User: The target is a DUF1833 domain-containing protein from Microbacterium.

Target sequence: MSDTSFIYQVNGSGFANLIRTPSSYEANIRRLVFLLREPDRSTLSLMPLTDGRTIHDVTFDTLPTTFLQAAGTATAMTVELRRVDEDGEERLYTLGHAGSRAETPDVRIEFFGGTRSTLVYPPEVFDVEEAGDIFVHYFHTLTVPEQYTLREFALA

Starting nanobody, numbered sequentially along its chain: QVQLVETGGGLVQAGGSLRLSCAASGSIRFTYAMGWFRQAPGKEREFVATIIRGSSNIYYADSVKGRFTISRDNGKNMVYLQMHSLKPEDTAIYYCAAENDLFIRSLDDFDYWGQGTQVTVSS

A model of the two together, with the target as the first chain:
């Protein structure tokens, strides 16, 4: 019998197991996304672990191939999905709303106190409430809602 | 505290091979990414190779593709750089770097750095 749990990372700290709050896992997830409003909390990554594993079972070979993450603030954040595509390749995608886009991304989202940043298009900016909905959806399905665009991010 | 220790540097003749090793130790359980950088005298530090998570996420500088191979030890916070067909232009101090955060935006976004090991390639 397999059992999926989740680990998360906030602001470059160590990973922790996602635990149930008295009300729900969903409430805890929304709380974690909400905390991106704090000056010293600017990223959240959420990663599934299969087969009853916890963070203590994770090694280099067993690091998750998929996750959902966000960077920025409660009023302006990115949401990014890493997944294994049908060709077997792991890719990182920036989520966005449908809509017109300039030739190049020009919205700068800062994190880690401004020491890192990413450039996105205006439709790729989310607030805390919508990002929370996406994270809860991911928790239940390991996917993002189909209405969102996915733009590949590649290191160069 | 996170510490990175490089080993395996030395003097080698052009066309020769060396294998560099780096171990990450201290307060982190594992690293998400590890990489190698180098700095020749009078030049800025430059990217050599990065491995993110596993073998499917490996990046090389154009100047070393086909000659250098980065790899990680399974279940450990260790990274290796196997160097073949070495050239005098490869002479530099080689630095190991590590990162445990998933938000890597460039090939040099690393928070932890080693002290370096000298590689000298004689002609």
């Amino acid at each position: 019998m397999s059992d999926t749990s989740f680990i998360y990372q906030v602001n470059g700290s160590g990973f922790a197991n996602l635990i149930r709050t008295p009300s729900s896992y969903e409430a805890n997830i929304r709380r974690l996304v909400f905390l991106l409003r704090e000056p010293d909390r600017s990223t959240l990554s959420l990663m599934p672990l299969t087969d009853g594993r916890t963070i203590h079972d994770v090694t280099f070979d067993t690091l998750p191939t998929t996750f959902l993450q966000a960077a920025g603030t409660a009023t302006a954040m990115t949401v990014e999905l890493r997944r294994v595509d049908e060709d077997g390749e792991e890719r990182l995608y920036t989520l966005g709303h449908a809509g017109s886009r300039a030739e190049t991304p020009d919205v700068r989202i800062e994190f880690f106190g401004g020491t890192r940043s990413t450039l996105v298009y205006p439709p790729e900016v989310f607030d805390v409430e919508e990002a929370g909905d996406i994270f809860v959806h991911y928790f239940h399905t390991l996917t993002v809602p189909e209405q969102y665009t996915l733009r590949e991010f590649a290191l160069a | 505290q996170v510490q990175l220790v490089e080993t395996g540097g030395g003097l080698v003749q052009a066309g020769g091979s060396l294998r560099l090793s780096c171990a990450a130790s201290g307060s982190i359980r594992f690293t998400y990414a590890m990489g190698w950088f180098r700095q020749a005298p009078g030049k800025e530090r430059e990217f050599v190779a990065t491995i993110i998570r596993g073998s499917s996420n490996i990046y090389y500088a154009d100047s070393v593709k086909g000659r250098f191979t980065i790899s990680r030890d399974n279940g450990k916070n260790m990274v290796y750089l196997q160097m073949h067909s070495l050239k005098p232009e490869d002479t530099a101090i080689y630095y190991c770097a590590a990162e445990n955060d998933l938000f890597i935006r460039s090939l040099d976004d690393f928070d932890y750095w080693g002290q370096g090991t000298q590689v000298t390639v004689s002609s």

All structures and outcomes here are computed predictions rather than measurements.

Would the I104T variant outcompete the starting nanobody for the target?

Model: No, it is predicted to lose. Binder Ile104, in CDR3, rests against target Leu155. With threonine, no reliable bound arrangement emerges, so the need for a hydrophobic side chain here is only an inference. The starting nanobody remains the parent sequence.

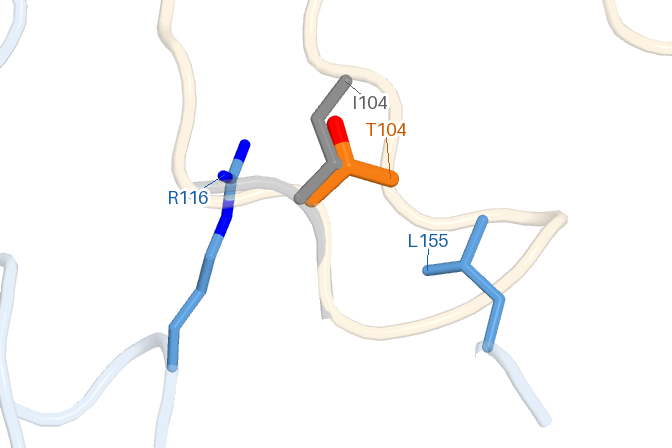
I104T with target Arg116 and Leu155, showing the old side chain in gray, the new in orange and target residues in blue. These views use one predicted model apiece and draw its polar contacts as dashes; the description keeps to bonds found in a majority of the models.

User: Categorise R105H: affinity-enhancing, affinity-reducing or affinity-neutral.

Model: Affinity-enhancing, as modelled. In CDR3, Arg105 forms a salt bridge with target Glu80 and touches Phe111 and Phe153. Histidine keeps the Phe153 contact and hydrogen-bonds to target Glu80 and Thr118, suggesting that a compact polar ring suits this spot. R105H joins the parent sequence.

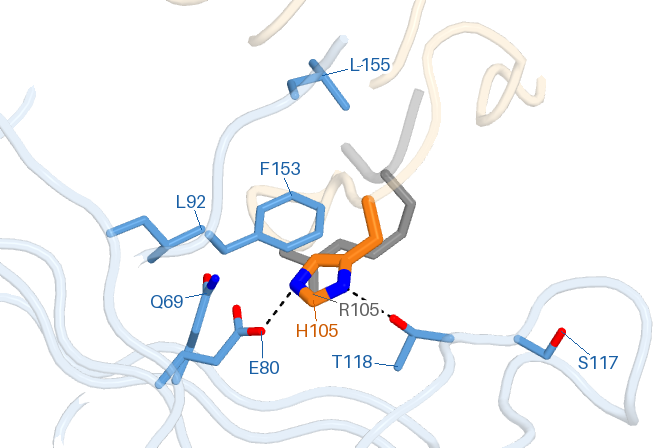
R105H with target Glu80, Thr118 and Phe153.

User: Real talk, is combining R53N, L107K and D111E bad news for binding?

Model: Yes, predicted binding suffers. In CDR2, Asn53 gains a hydrogen bond to the backbone of target Leu63 but loses arginine's salt bridge to Glu90. In CDR3, Glu111 loses the bridge to target Arg116, while Lys107 still lies against target Leu155 and Ala156. The lost charge pairs may matter, but no substitution is isolated. None is kept.

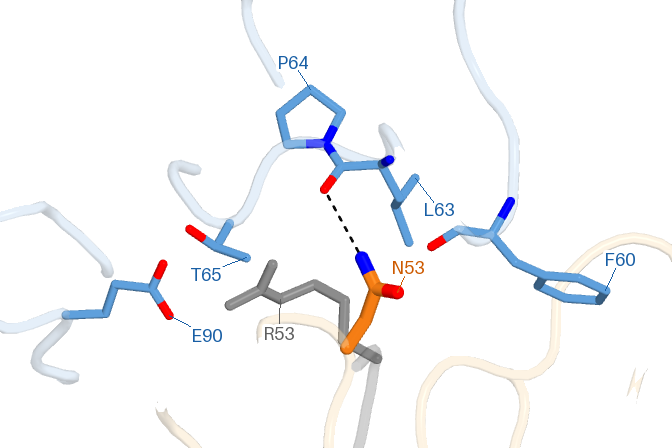
R53N with target Leu63, Thr65 and Glu90.

User: Would Y59I outcompete the parent sequence?

Model: Plausibly not; they look evenly matched in the predictions. Both side chains at this CDR2 position touch target Leu155, so the aromatic ring seems dispensable. Tyr59 stays.

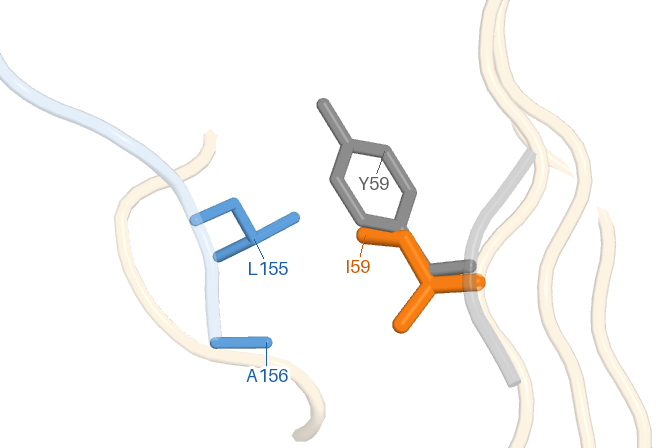
Y59I with target Leu155 and Ala156.

User: How would you categorise F30Y, R53S and L102K together?

Model: Strongly affinity-reducing, by prediction. In CDR1, Phe30 nestles against target Phe15, Phe60 and Leu63, whereas tyrosine only grazes Phe60. Binder Ser53 loses the bridge to target Glu90. In CDR3, Lys102 keeps target Met47 and Phe67 but loses Phe15 and Ser45. Polar groups probably suit these oily surfaces poorly, though the blame cannot be divided. The parent sequence stands.

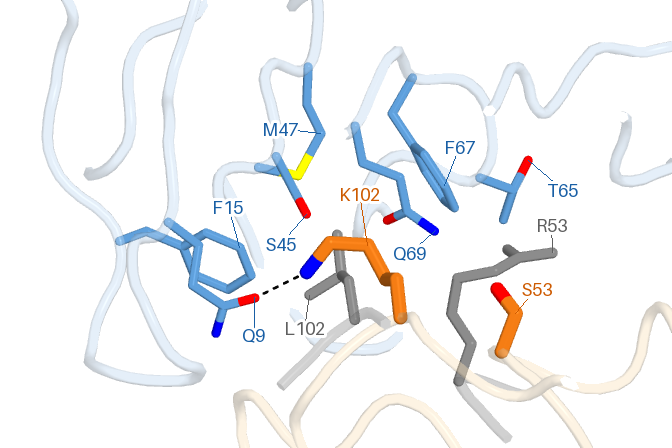
L102K and R53S with target Gln9, Met47, Thr65 and Phe67.

User: Is L107H bad news for binding?

Model: Yes, modelled binding falls sharply. Binder Leu107 lies against target Leu155 and Ala156. Histidine hydrogen-bonds to the Ala156 backbone but leaves Leu155, and binder Asp101 loses target Thr43. The new bond apparently cannot replace the hydrophobic contact, so Leu107 stays.

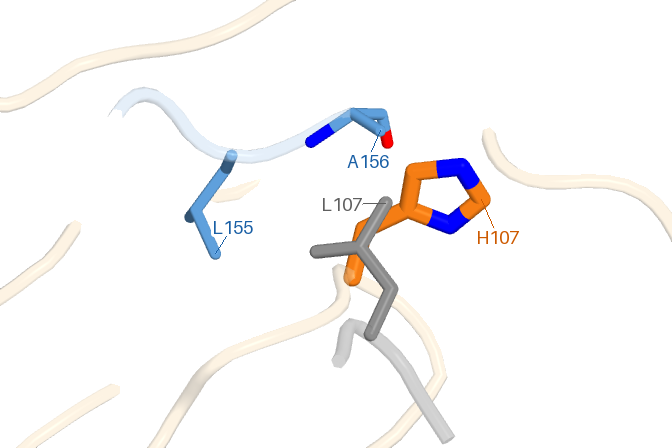
L107H with target Leu155 and Ala156.

User: Would a variant with F30Y, G54S and Y59L beat the parent sequence?

Model: No, it is expected to lose. Binder Tyr30 keeps target Phe15 but loses Phe60 and Leu63. In CDR2, Ser54 finds no lasting partner where glycine brushes target Phe60, and Leu59 only skims target Leu155 and Ala156. Thinner hydrophobic contact may be responsible, but this trial singles out no substitution. All are dropped.

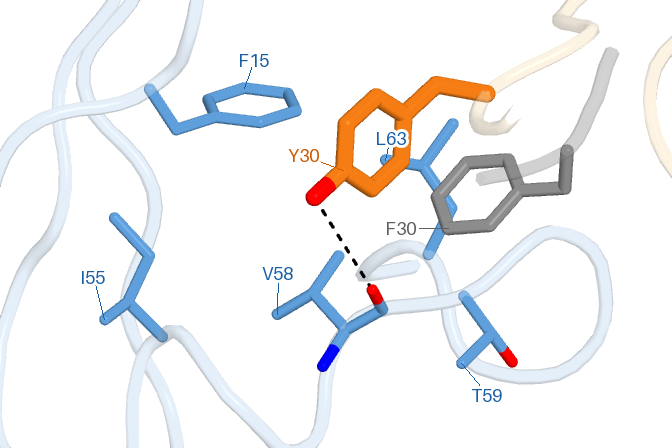
F30Y with target Phe15, Val58 and Leu63, the old binder overlaid on the new pose.

User: Categorise the combination of R53G, H105R and D111S.

Model: Roughly affinity-neutral, as computed. Binder Gly53 gives up the bridge to target Glu90, Arg105 trades histidine's hydrogen bonds for a bridge to target Glu80, and Ser111 replaces a bridge to target Arg116 with a hydrogen bond. Binder Met34 and Ile51 newly reach target Phe60, perhaps offsetting the losses. The parent sequence is unchanged.

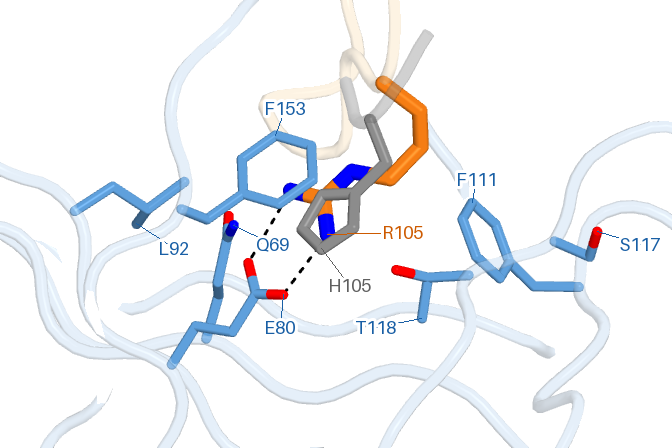
H105R with target Glu80, Phe111, Thr118 and Phe153.

User: Real talk, does D101E hurt binding?

Model: Yes, predicted binding suffers badly. At this CDR3 position, both acids touch target Gly12, Thr43 and Phe112, hydrogen-bonding to Thr43 and the Gly12 backbone. A few neighbouring contacts shift, but they do not explain so large a drop. Asp101 stays.

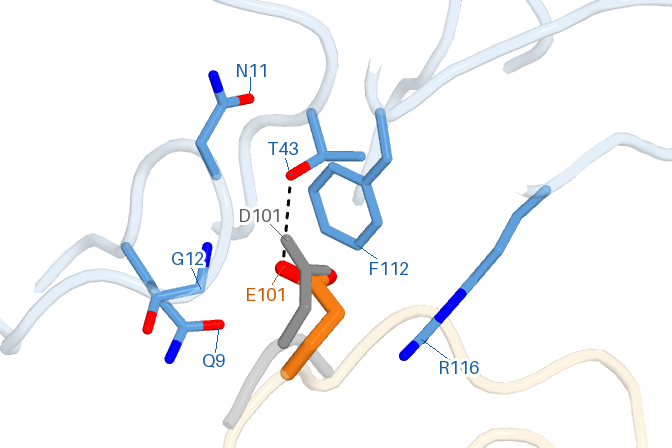
D101E with target Gly12, Thr43 and Phe112.

User: Would L102V outcompete the parent sequence?

Model: Yes, the predictions suggest it would. Binder Val102 keeps leucine's backbone hydrogen bond to target Gln9 and its contacts with Met47 and Phe67, while losing Phe15 and Ser45. A smaller hydrophobic residue may fit more comfortably, although the contacts alone do not explain the gain. L102V is carried forward.

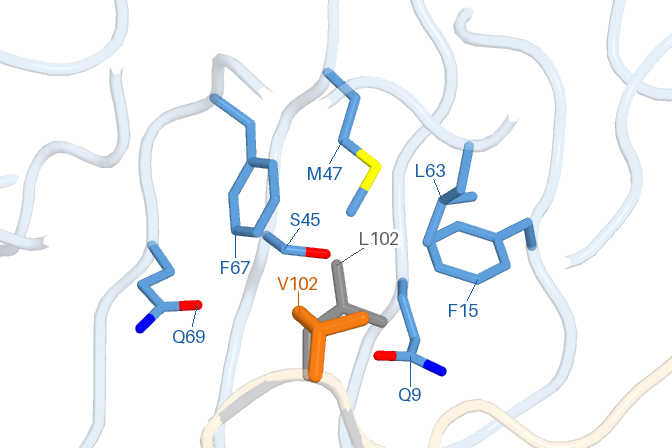
L102V with target Gln9, Phe15, Met47 and Phe67.

User: Which category fits Y59W, V102N and F103L together?

Model: Strongly affinity-reducing, in the predictions. In the parent sequence, Tyr59 touches target Leu155, Val102 meets target Met47 and Phe67, and CDR3's Phe103 sits among target strand residues including Thr43, Gln69, Ala71 and Phe111. The variant cannot be placed reliably on the target. Disturbing that central fit is a plausible cause, but the substitutions cannot be separated. None is kept.

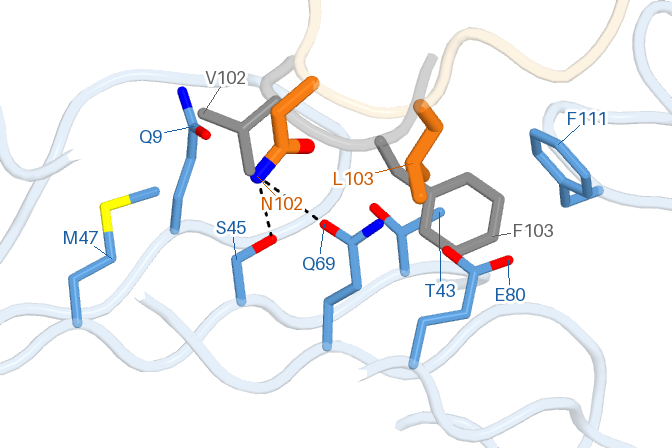
F103L and V102N with target Thr43, Met47, Gln69 and Phe111.

User: Is I104R bad news for binding?

Model: Yes, binding is expected to weaken. Binder Ile104 sits against target Leu155, while arginine only brushes that residue and Phe153. As with threonine, a polar replacement seems ill suited to this hydrophobic neighbour. Ile104 stays.

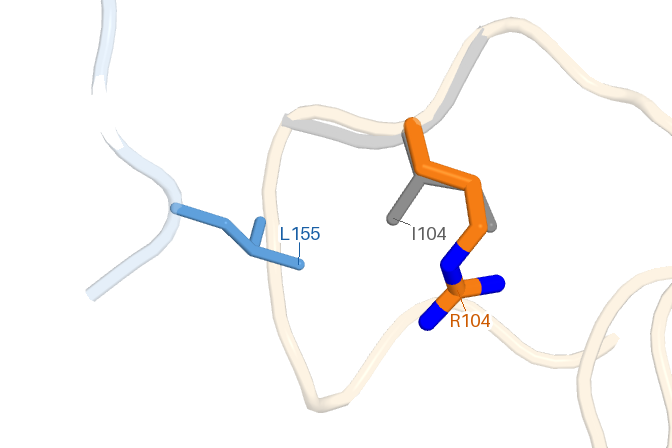
I104R with target Leu155.

User: Would a variant with F103Y, S106H and D111S outcompete the parent sequence?

Model: Yes, as modelled it would. Binder Tyr103 keeps nearly all of phenylalanine's contacts and hydrogen-bonds to target Thr78. Also in CDR3, His106 bonds to the backbone of target Ser117, whereas serine merely grazes Leu155. Binder Ser111 hydrogen-bonds to target Arg116, which aspartate hardly reaches in this parent sequence. The added bonds may explain the gain, though no substitution earns sole credit. All three are carried forward.

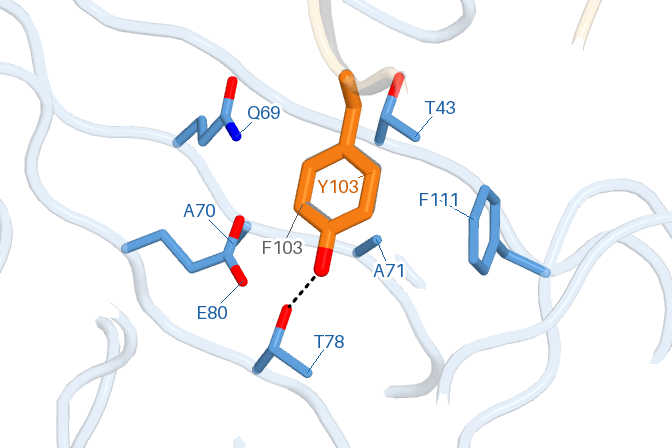
F103Y with target Thr43, Gln69, Thr78 and Phe111.

User: Categorise F110E.

Model: Strongly affinity-reducing, as computed. In CDR3, Phe110 has little contact with target Arg116, and glutamate engages it more closely. However, binder Arg29 loses hydrogen bonds to the target backbone, Tyr59 leaves target Leu155, and Arg53 approaches the like-charged target Arg82. These scattered changes suggest that phenylalanine supports the loop's shape. Phe110 stays.

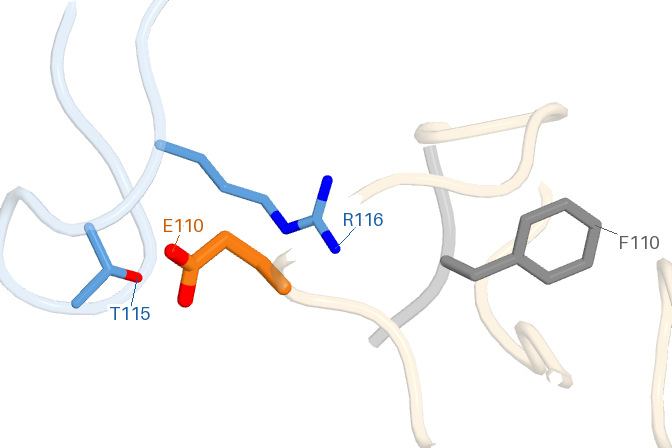
F110E with target Thr115 and Arg116, the old binder overlaid on the new pose.

User: Real talk, is Y32Q bad news for binding?

Model: No, the prediction is about neutral. In CDR1, Tyr32 leans on target Leu63, while glutamine only skims it and Phe15. Binder Arg53 trades its bridge to target Glu90 for contact with Phe60 and hydrogen bonds to the Leu63 and Pro64 backbones, possibly compensating. Tyr32 stays.

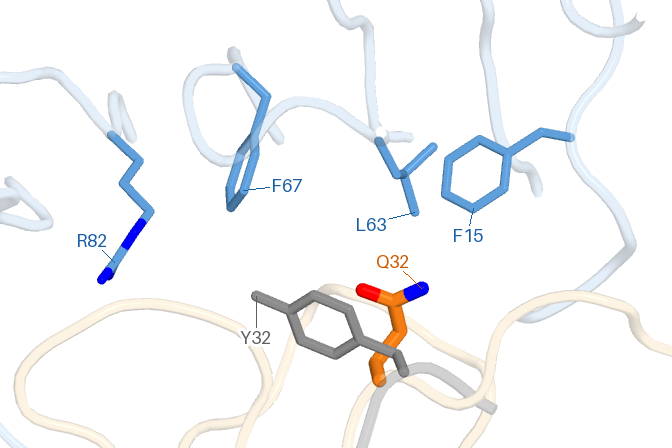
Y32Q with target Phe15, Leu63, Phe67 and Arg82.

User: Which design comes out best overall?

Model: The one carrying L102V, F103Y, R105H, S106H and D111S. It is predicted to bind far better than the starting nanobody, with a confidently modelled interface.

Final sequence: QVQLVETGGGLVQAGGSLRLSCAASGSIRFTYAMGWFRQAPGKEREFVATIIRGSSNIYYADSVKGRFTISRDNGKNMVYLQMHSLKPEDTAIYYCAAENDVYIHHLDDFSYWGQGTQVTVSS

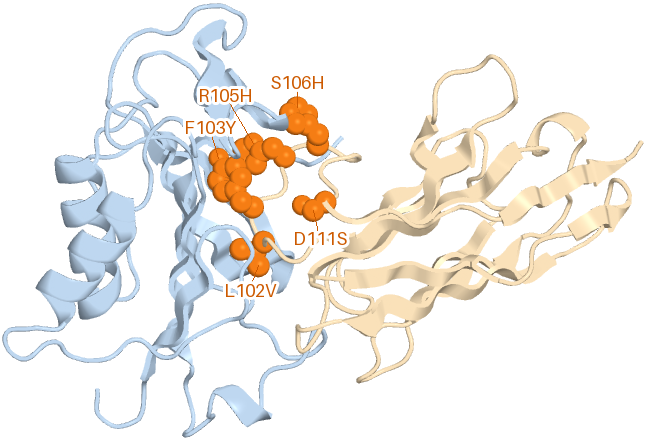
The final complex, with the target pale blue, the binder pale orange and side chains that differ from the start as orange spheres.

User: What does this target want from a binder?

Model: The predictions favour an interface carried mainly by CDR3. Its centre has aspartate at 101 beside target Gly12 and Thr43, compact valine at 102 against target Met47 and Phe67, and an aromatic ring at 103, where tyrosine can bond to target Thr78. Histidine suits 105, between target Glu80 and Thr118, while hydrophobic Ile104 and Leu107 cover target Leu155. Binder His106 and Ser111 add hydrogen bonds, though their benefit appears only together with Tyr103.

Around this centre, binder Glu99 and Asp109 pair with target Arg116, Arg29 bonds to the target backbone, and Phe30 covers the target's Phe15, Phe60 and Leu63 patch. Binder positions 32 and 59 tolerate some change.

The predictions disfavour lengthening Asp101, putting polar or charged residues at 104 or 107, and replacing Phe110 with an acid. Tyrosine at 30 and polar residues at 102 also look risky, although both appear only in combinations.